The target is a DRBM domain-containing protein from Fibularhizoctonia psychrophila.

Target sequence: MSTFRIQLNNYIQDIYRVNDAVTYTQKQIGNVWKVKCYIKDNLYGEATSPTVAEAKENAAEQALIAHRAGKL

Starting nanobody sequence: EVQLQASGGGLVQAGGSLRLSCAASGRTFNIYARAWFRQAPGKEREFVTAIKWSDGSTSYTDSVKGRFTISRDNAKNTVYLEMNSLKPEDTAVYYCATVRVTSLGGGGRRVFELYWGQGTQVTVSS

Backbone model:
């Protein structure tokens, strides 16, 4: 099973055929990390976790699901 | 803040039909899309179908095209999934979802928010 970050990147590249369509920001808030996942500058996923890696995976999963639900 | 209730699942023989419902309550404005996903045991949740709220346009995953139909009733804040010609591989927990959209200031940047309902079990026996 590939990570959600990889799955999202592949899915978005198939749609837009450009590099850098998926971007992440991260911010430490106390003992946790908040990560936001953007697709073409729109916010699609957001998660908070004790590690950056876990927060990125959760944000990517949310973004993949939300984009698929709104893809029309 | 959006509550979604899915219902209508059950056990059906292969070739049969079921109709699922997903009623929304709470903050049911700024809706971008409503959707159905499903999750079979040991598998990831997968996209089934969606309906865009502004114009009613629909999309379907390839494996359900021609068999499944998504529809809506705006007066009841409800979407439906009509499932025909069911196959054992359609067995899954079906989840409905709502995507809301808002803007961040005046720059055209959008925020898409995903909300999930409780799942309803669909079991298709051979």
């Amino acid at each position: 099973m590939s990570t959600f970050r990889i799955q999202l990147n592949n899915y978005i590249q198939d749609i837009y055929r450009v590099n850098d369509a998926v971007t992440y920001t991260q911010k430490q808030i106390g003992n946790v990390w908040k990560v936001k996942c953007y697709i073409k500058d729109n916010l699609y996923g957001e998660a908070t976790s004790p590690t950056v890696a876990e927060a990125k995976e959760n944000a990517a999963e949310q973004a993949l699901i939300a984009h698929r639900a709104g893809k029309l | 803040e959006v509550q979604l209730q899915a219902s209508g699942g059950g056990l059906v023989q292969a070739g049969g039909s079921l109709r699922l419902s997903c009623a929304a309550s709470g903050r049911t404005f700024n809706i971008y899309a409503r959707a159905w996903f499903r999750q079979a045991p040991g598998k990831e949740r997968e996209f089934v179908t969606a309906i865009k709220w502004s114009d009613g346009s629909t999309s379907y995953t390839d494996s359900v095209k021609g068999r499944f139909t998504i529809s809506r009733d705006n007066a009841k804040n409800t979407v439906y999934l009509e499932m025909n010609s069911l196959k054992p591989e359609d067995t899954a927990v079906y989840y409905c979802a709502t995507v809301r959209v808002t803007s961040l200031g005046g720059g055209g940047r959008r925020v898409f928010e995903l909300y999930w309902g409780q799942g309803t079990q669909v079991t298709v026996s051979s």

All structures and binding effects described here are inferred by computation, not observed in experiments.

What happens if the nanobody's serine 59 goes to lysine and its leucine 114 to isoleucine, numbering sequentially along each chain? Ser59, in CDR2, rests against the target's terminal Leu72, while Leu114, in CDR3, lies on Ile65 and Ala66 of a target helix. The pair is predicted to be harmful, and the starting design remains the incumbent, the best so far. The variant has no reliable placement on the target, and neither substitution can be blamed alone.

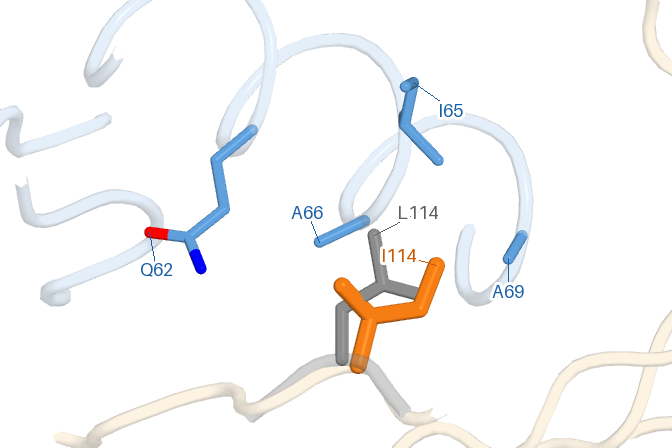
Leucine 114 to isoleucine beside target Gln62, Ile65, Ala66 and Ala69, with the old side chain gray, the new one orange and the target blue. Dashes in these pictures mark polar contacts in a single prediction; only those that persist from model to model count as bonds in the text.

How does alanine 33 to methionine fare? This CDR1 residue only grazes Ala69 and Gly70 at the end of the target helix. The calculation disfavors the substitution. No dependable complex emerges, perhaps because methionine is too long for the space available.

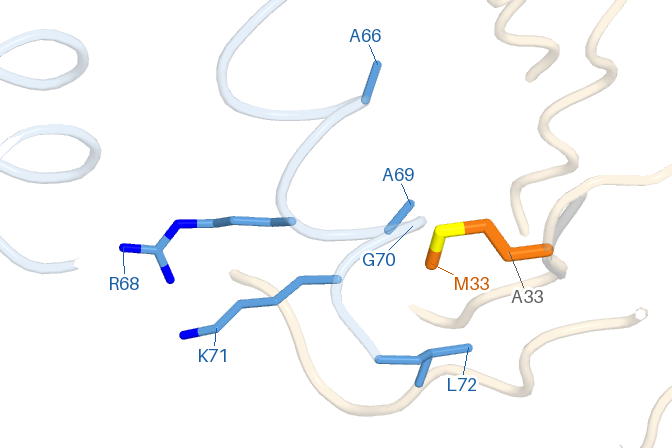
Alanine 33 to methionine, laid onto the earlier design's pose, near target Ala69, Gly70 and their neighbors.

And what of alanine 33 to valine, at that same light contact with Ala69 and Gly70? This is predicted to be very helpful, and the variant becomes the incumbent. Val33 sits firmly against both target residues. Elsewhere, the binder's Val99 gains contact with Ala66 and its Leu114 with Gln62, while its Ala35 loses Ala69. Alanine and glycine leave the helix surface exposed, and a compact, branched side chain probably fills the gap above them without pushing the partners apart.

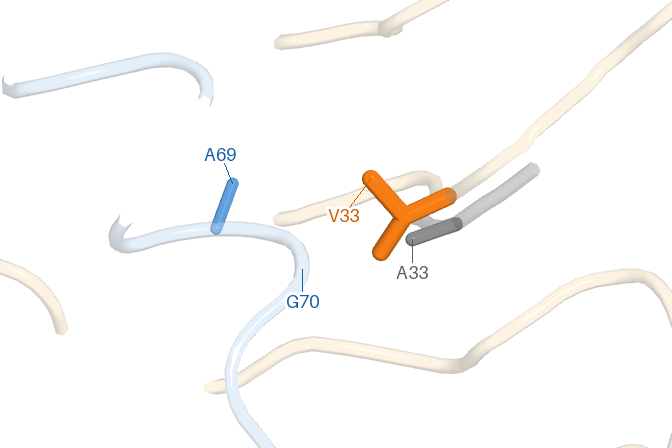
Alanine 33 to valine, with target Ala69 and Gly70.

What follows from leucine 114 to phenylalanine? In the incumbent, this leucine lies against the target's Gln62 and Ile65. The substitution is strongly disfavored by the calculation. It yields no trustworthy binding arrangement; a rigid aromatic ring may fit the helix surface less well than leucine does.

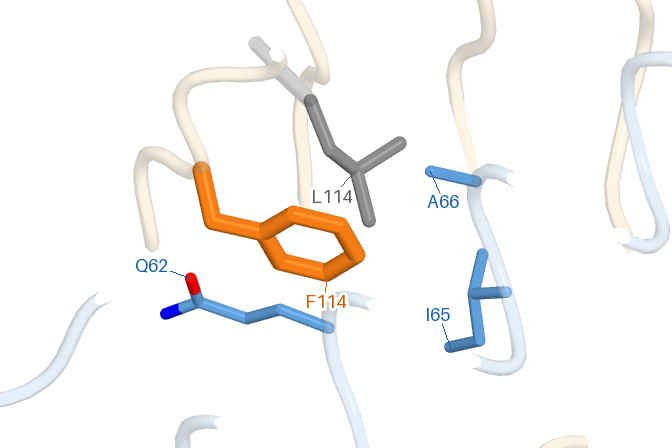
Leucine 114 to phenylalanine, with target Gln62, Ile65 and Ala66.

The next round takes phenylalanine 112 to tyrosine: what does one hydroxyl group do? Phe112, in CDR3, touches Asn42 and Tyr44 on a target strand and forms a backbone hydrogen bond with Leu43. The change is predicted to be helpful and joins Val33 in the incumbent. Tyr112 keeps all those contacts, and the binder's Ser59 gains a hydrogen bond to the backbone of the target's Lys71. The hydroxyl has no evident partner, so the local contacts do not explain the gain.

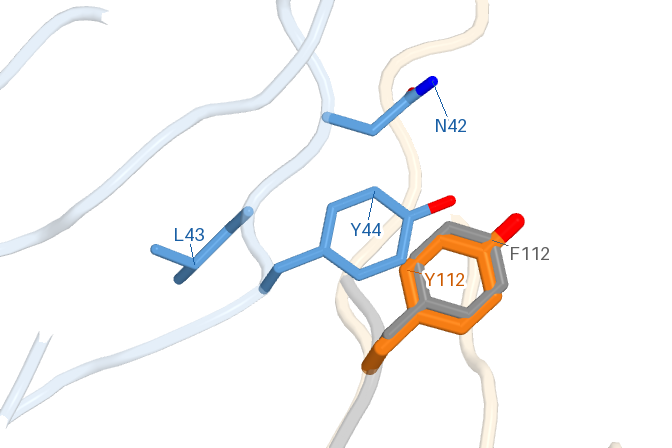
Phenylalanine 112 to tyrosine, with target Asn42, Leu43 and Tyr44.

Suppose serine 57 goes to isoleucine and valine 99 to aspartate; what then? Ser57, in CDR2, brushes the target's Leu72, and Val99, in CDR3, rests on its Ala66. Together the substitutions are predicted to be very harmful. The variant cannot be placed with confidence. Burying a charge against alanine is a plausible cost, though the isoleucine may contribute too.

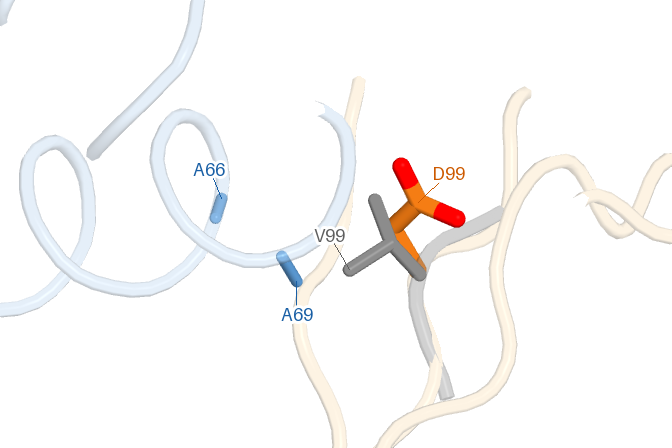
Valine 99 to aspartate, laid onto the earlier design's pose, with target Ala66 and Ala69.

What about valine 33 to histidine together with arginine 110 to histidine? Val33 covers the target's Ala69 and Gly70. Arg110, in CDR3, lies against the target's Asn42 and makes backbone hydrogen bonds with Asn42 and Leu43. The calculation strongly disfavors the pair. No convincing complex is found. A polar ring may crowd the space that valine fills, but the two effects cannot be separated.

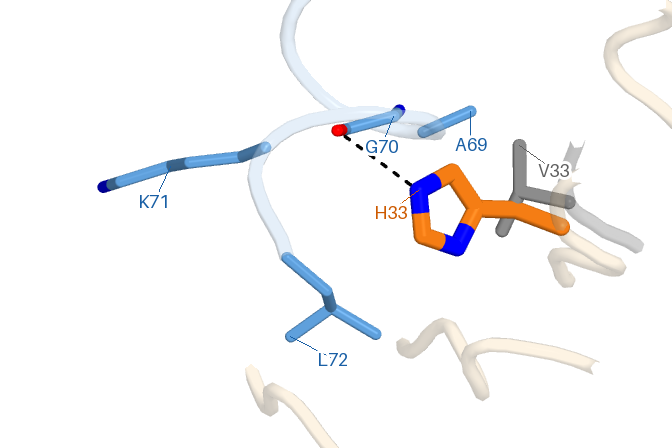
Valine 33 to histidine, with target Ala69, Gly70, Lys71 and Leu72.

How does the design respond to arginine 110 to proline alone? Much of this arginine's hold on the target's Asn42 and Leu43 comes through backbone hydrogen bonds. The prediction is that the substitution is very harmful. The model settles on no reliable pose. Proline lacks an amide hydrogen and restricts the backbone, so it probably disrupts pairing with the target strand, although loss of the arginine side chain could also matter.

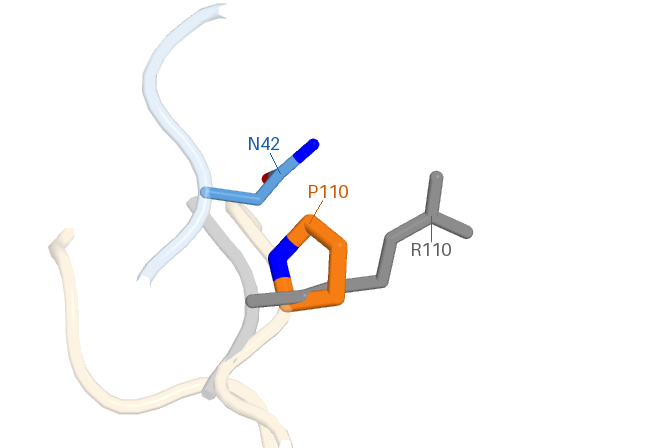
Arginine 110 to proline, laid onto the earlier design's pose, with target Asn42.

What comes of tyrosine 32 to lysine with serine 57 to threonine? Tyr32, in CDR1, leans on the target's Gly70, and Ser57 just reaches its Leu72. This round is heavily disfavored by the calculation. Lys32 keeps the Gly70 contact and adds a hydrogen bond to that residue's backbone, while Thr57 stays marginal. The binder's Lys52 gains a hydrogen bond to the Leu72 backbone, and its Leu114 reaches Ala66. However, Phe47 loses the target's Ala69, Val99 loses Ala66, and Ser59 loses its bond to Lys71. The new interactions apparently fail to make up for those lost.

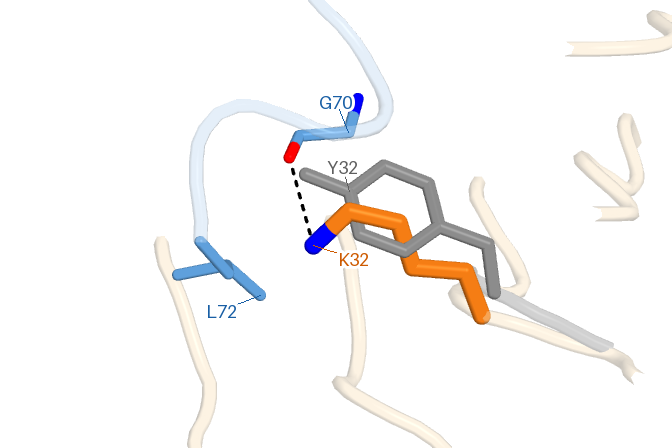
Tyrosine 32 to lysine, with target Gly70 and Leu72.

Where do serine 57 to aspartate and arginine 109 to methionine lead? Ser57 has its faint contact with the target's Leu72. Arg109, in CDR3, lies against the target's Tyr38 and Asp41 and hydrogen-bonds to the Asp41 backbone. The combination is predicted to be very harmful. Met109 retains only Tyr38, Asp57 still hardly meets Leu72, and the bond from the binder's Ser59 to Lys71 disappears. Methionine offers neither a side-chain hydrogen-bond donor nor a positive charge near Asp41, which may account for part of the decline.

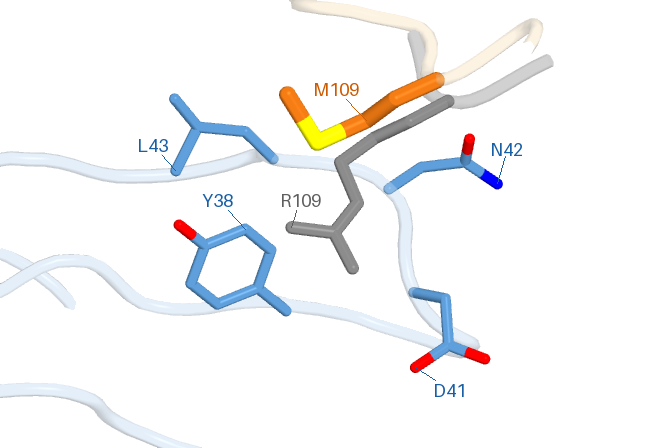
Arginine 109 to methionine, with target Tyr38, Asp41, Asn42 and Leu43.

What does valine 99 to leucine do, where the binder meets the target's Ala66? The calculation comes out strongly against it. The variant has no credible placement. Since leucine is also nonpolar, the likely problem is size or shape: this close to the helix, even one extra carbon may be too much.

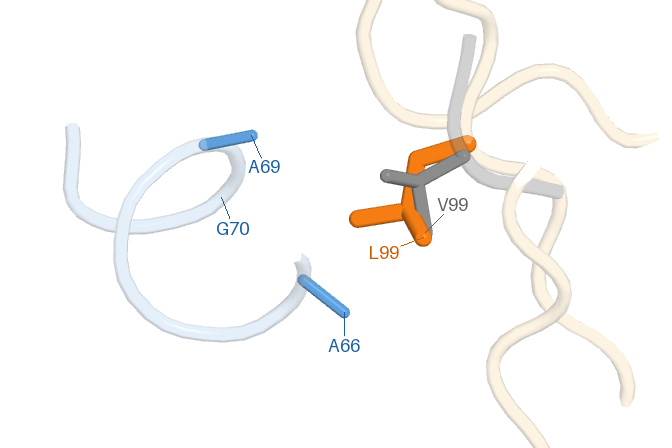
Valine 99 to leucine, with target Ala66, Ala69 and Gly70.

How do valine 111 to arginine and glutamate 113 to histidine fare together? Both are in CDR3, where Val111 touches the target's Leu43 and Glu113 has no lasting target contact. The pair is favored by the calculation, and both substitutions enter the incumbent. Arg111 still lies along Leu43 and adds a salt bridge to the target's Glu46, while the binder's Leu104 also gains contact with Leu43. His113 makes no consistent contact. Arginine plausibly suits this strand because its long stem covers leucine while its tip reaches the acid, but its contribution is not isolated from the histidine's.

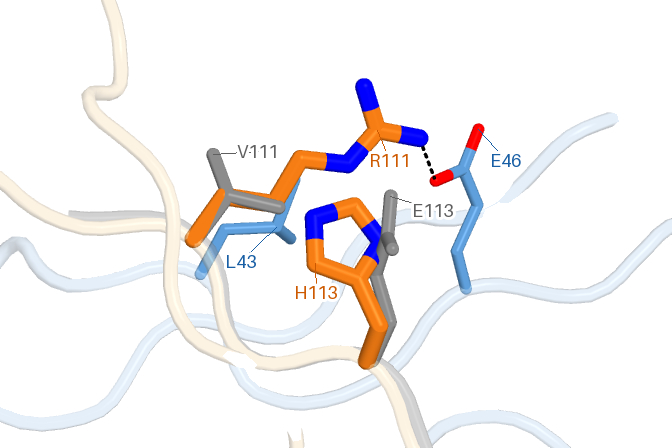
Valine 111 to arginine and glutamate 113 to histidine, with target Leu43 and Glu46.

What happens with glycine 108 to arginine, at a CDR3 position that only skims the target's Asn42? The substitution is predicted to be harmless but no real improvement, so the incumbent stays. Arg108 remains just as peripheral, probably pointing into solvent. Elsewhere, the binder's Glu44 picks up the target's Met1, and its Ser59 loses the bond to Lys71.

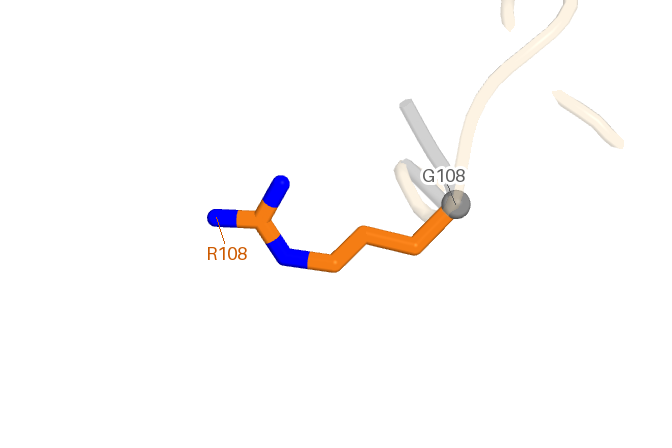
Glycine 108 to arginine, with no target residue near enough to be drawn.

In the present design, what is the effect of valine 33 to methionine? Val33 still sits against the target's Ala69 and Gly70. The calculation strongly disfavors the change. As with methionine here before, no dependable complex forms, reinforcing the inference that the space takes valine's bulk but not a longer side chain.

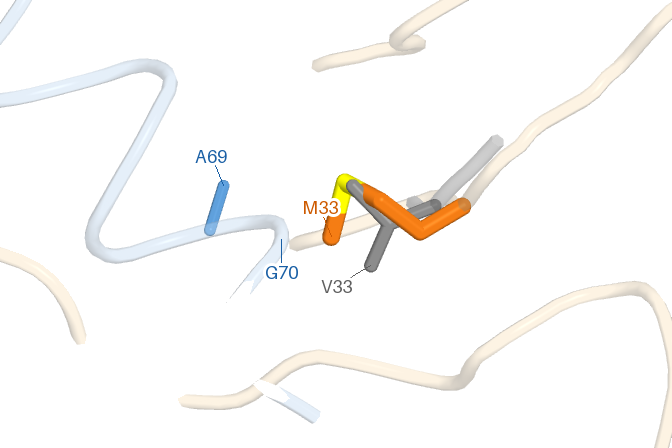
Valine 33 to methionine, with target Ala69 and Gly70.

And alanine 50 to isoleucine, at a CDR2 position now only lightly touching the target's Ala69? This is predicted to be very harmful. Ile50 does press against Ala69, but the binder's Val33 loses Gly70, and its framework residues Phe37 and Phe47 lose Ala69 and Arg68, respectively. The larger side chain seems to act as a wedge, making its own contact at its neighbors' expense.

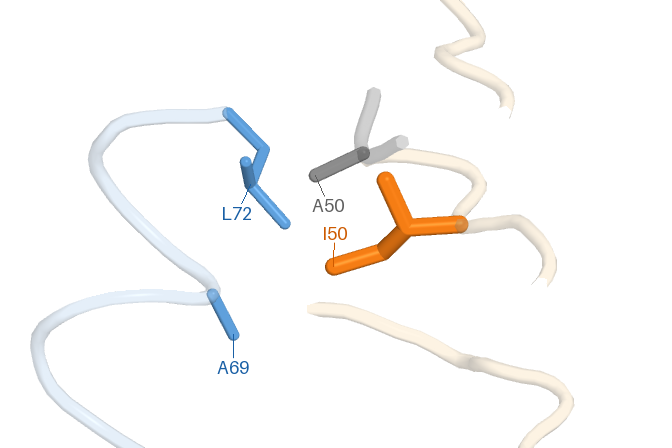
Alanine 50 to isoleucine, with target Ala69 and Leu72.

What results from valine 99 to glutamine with leucine 114 to valine? On the target helix, Val99 meets Ala66 and Leu114 meets Ile65. The pair is strongly disfavored by the calculation, and the incumbent stands. Gln99 hydrogen-bonds to the Ala66 backbone, Val114 touches Ala66 instead of Ile65, and the binder's Ser59 loses its bond to Lys71. The new hydrogen bond may be poor compensation for the lost nonpolar contacts, though either substitution could be responsible.

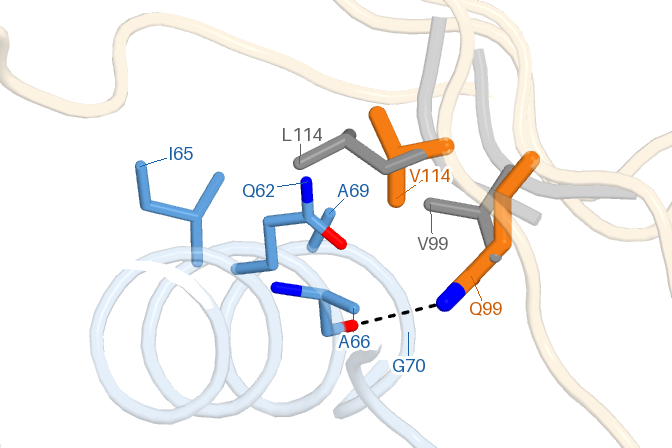
Valine 99 to glutamine and leucine 114 to valine, with target Gln62, Ile65, Ala66, Ala69 and Gly70.

The best design overall therefore carries alanine 33 to valine, valine 111 to arginine, phenylalanine 112 to tyrosine and glutamate 113 to histidine. The calculation favors it greatly over the start and models its interface with confidence.

Final nanobody sequence: EVQLQASGGGLVQAGGSLRLSCAASGRTFNIYVRAWFRQAPGKEREFVTAIKWSDGSTSYTDSVKGRFTISRDNAKNTVYLEMNSLKPEDTAVYYCATVRVTSLGGGGRRRYHLYWGQGTQVTVSS

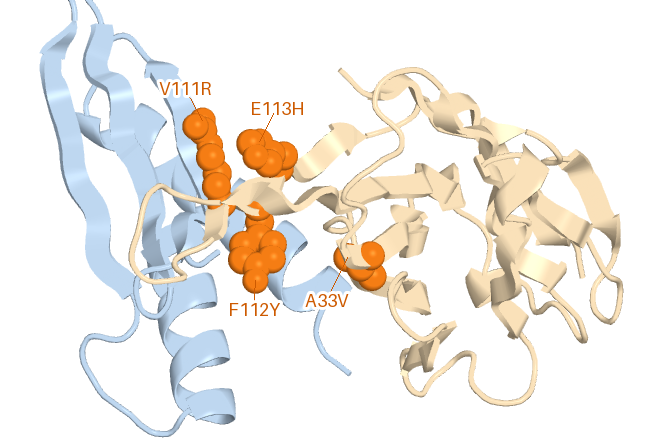
The whole final complex, with the target pale blue, the binder pale orange and the side chains that differ from the start as orange spheres.

So what does this target want from a binder? Along its helix, from Ile65 to Gly70, the predictions favor closely fitted nonpolar side chains: valine at binder positions 33 and 99, leucine at 114 and a small alanine at 50, surrounded by the aromatic Tyr32, Phe37, Phe47 and Trp116. At the target's tail, they favor designs that keep the binder's Lys52 and Ser59 against Leu72, with Ser59 bonding to the Lys71 backbone.

Along the target's strand, they favor backbone pairing of binder positions 110 and 112 with Leu43, and tyrosine at 112 against Tyr44. The favored design also places Arg109 by the target's Asp41 and Arg111 by its Glu46, although neither arginine is tested alone. The predictions argue against proline in that paired segment, against extra bulk at binder positions 33, 50, 99 and 114, and, less certainly, against trading nonpolar contact with the helix for polar groups.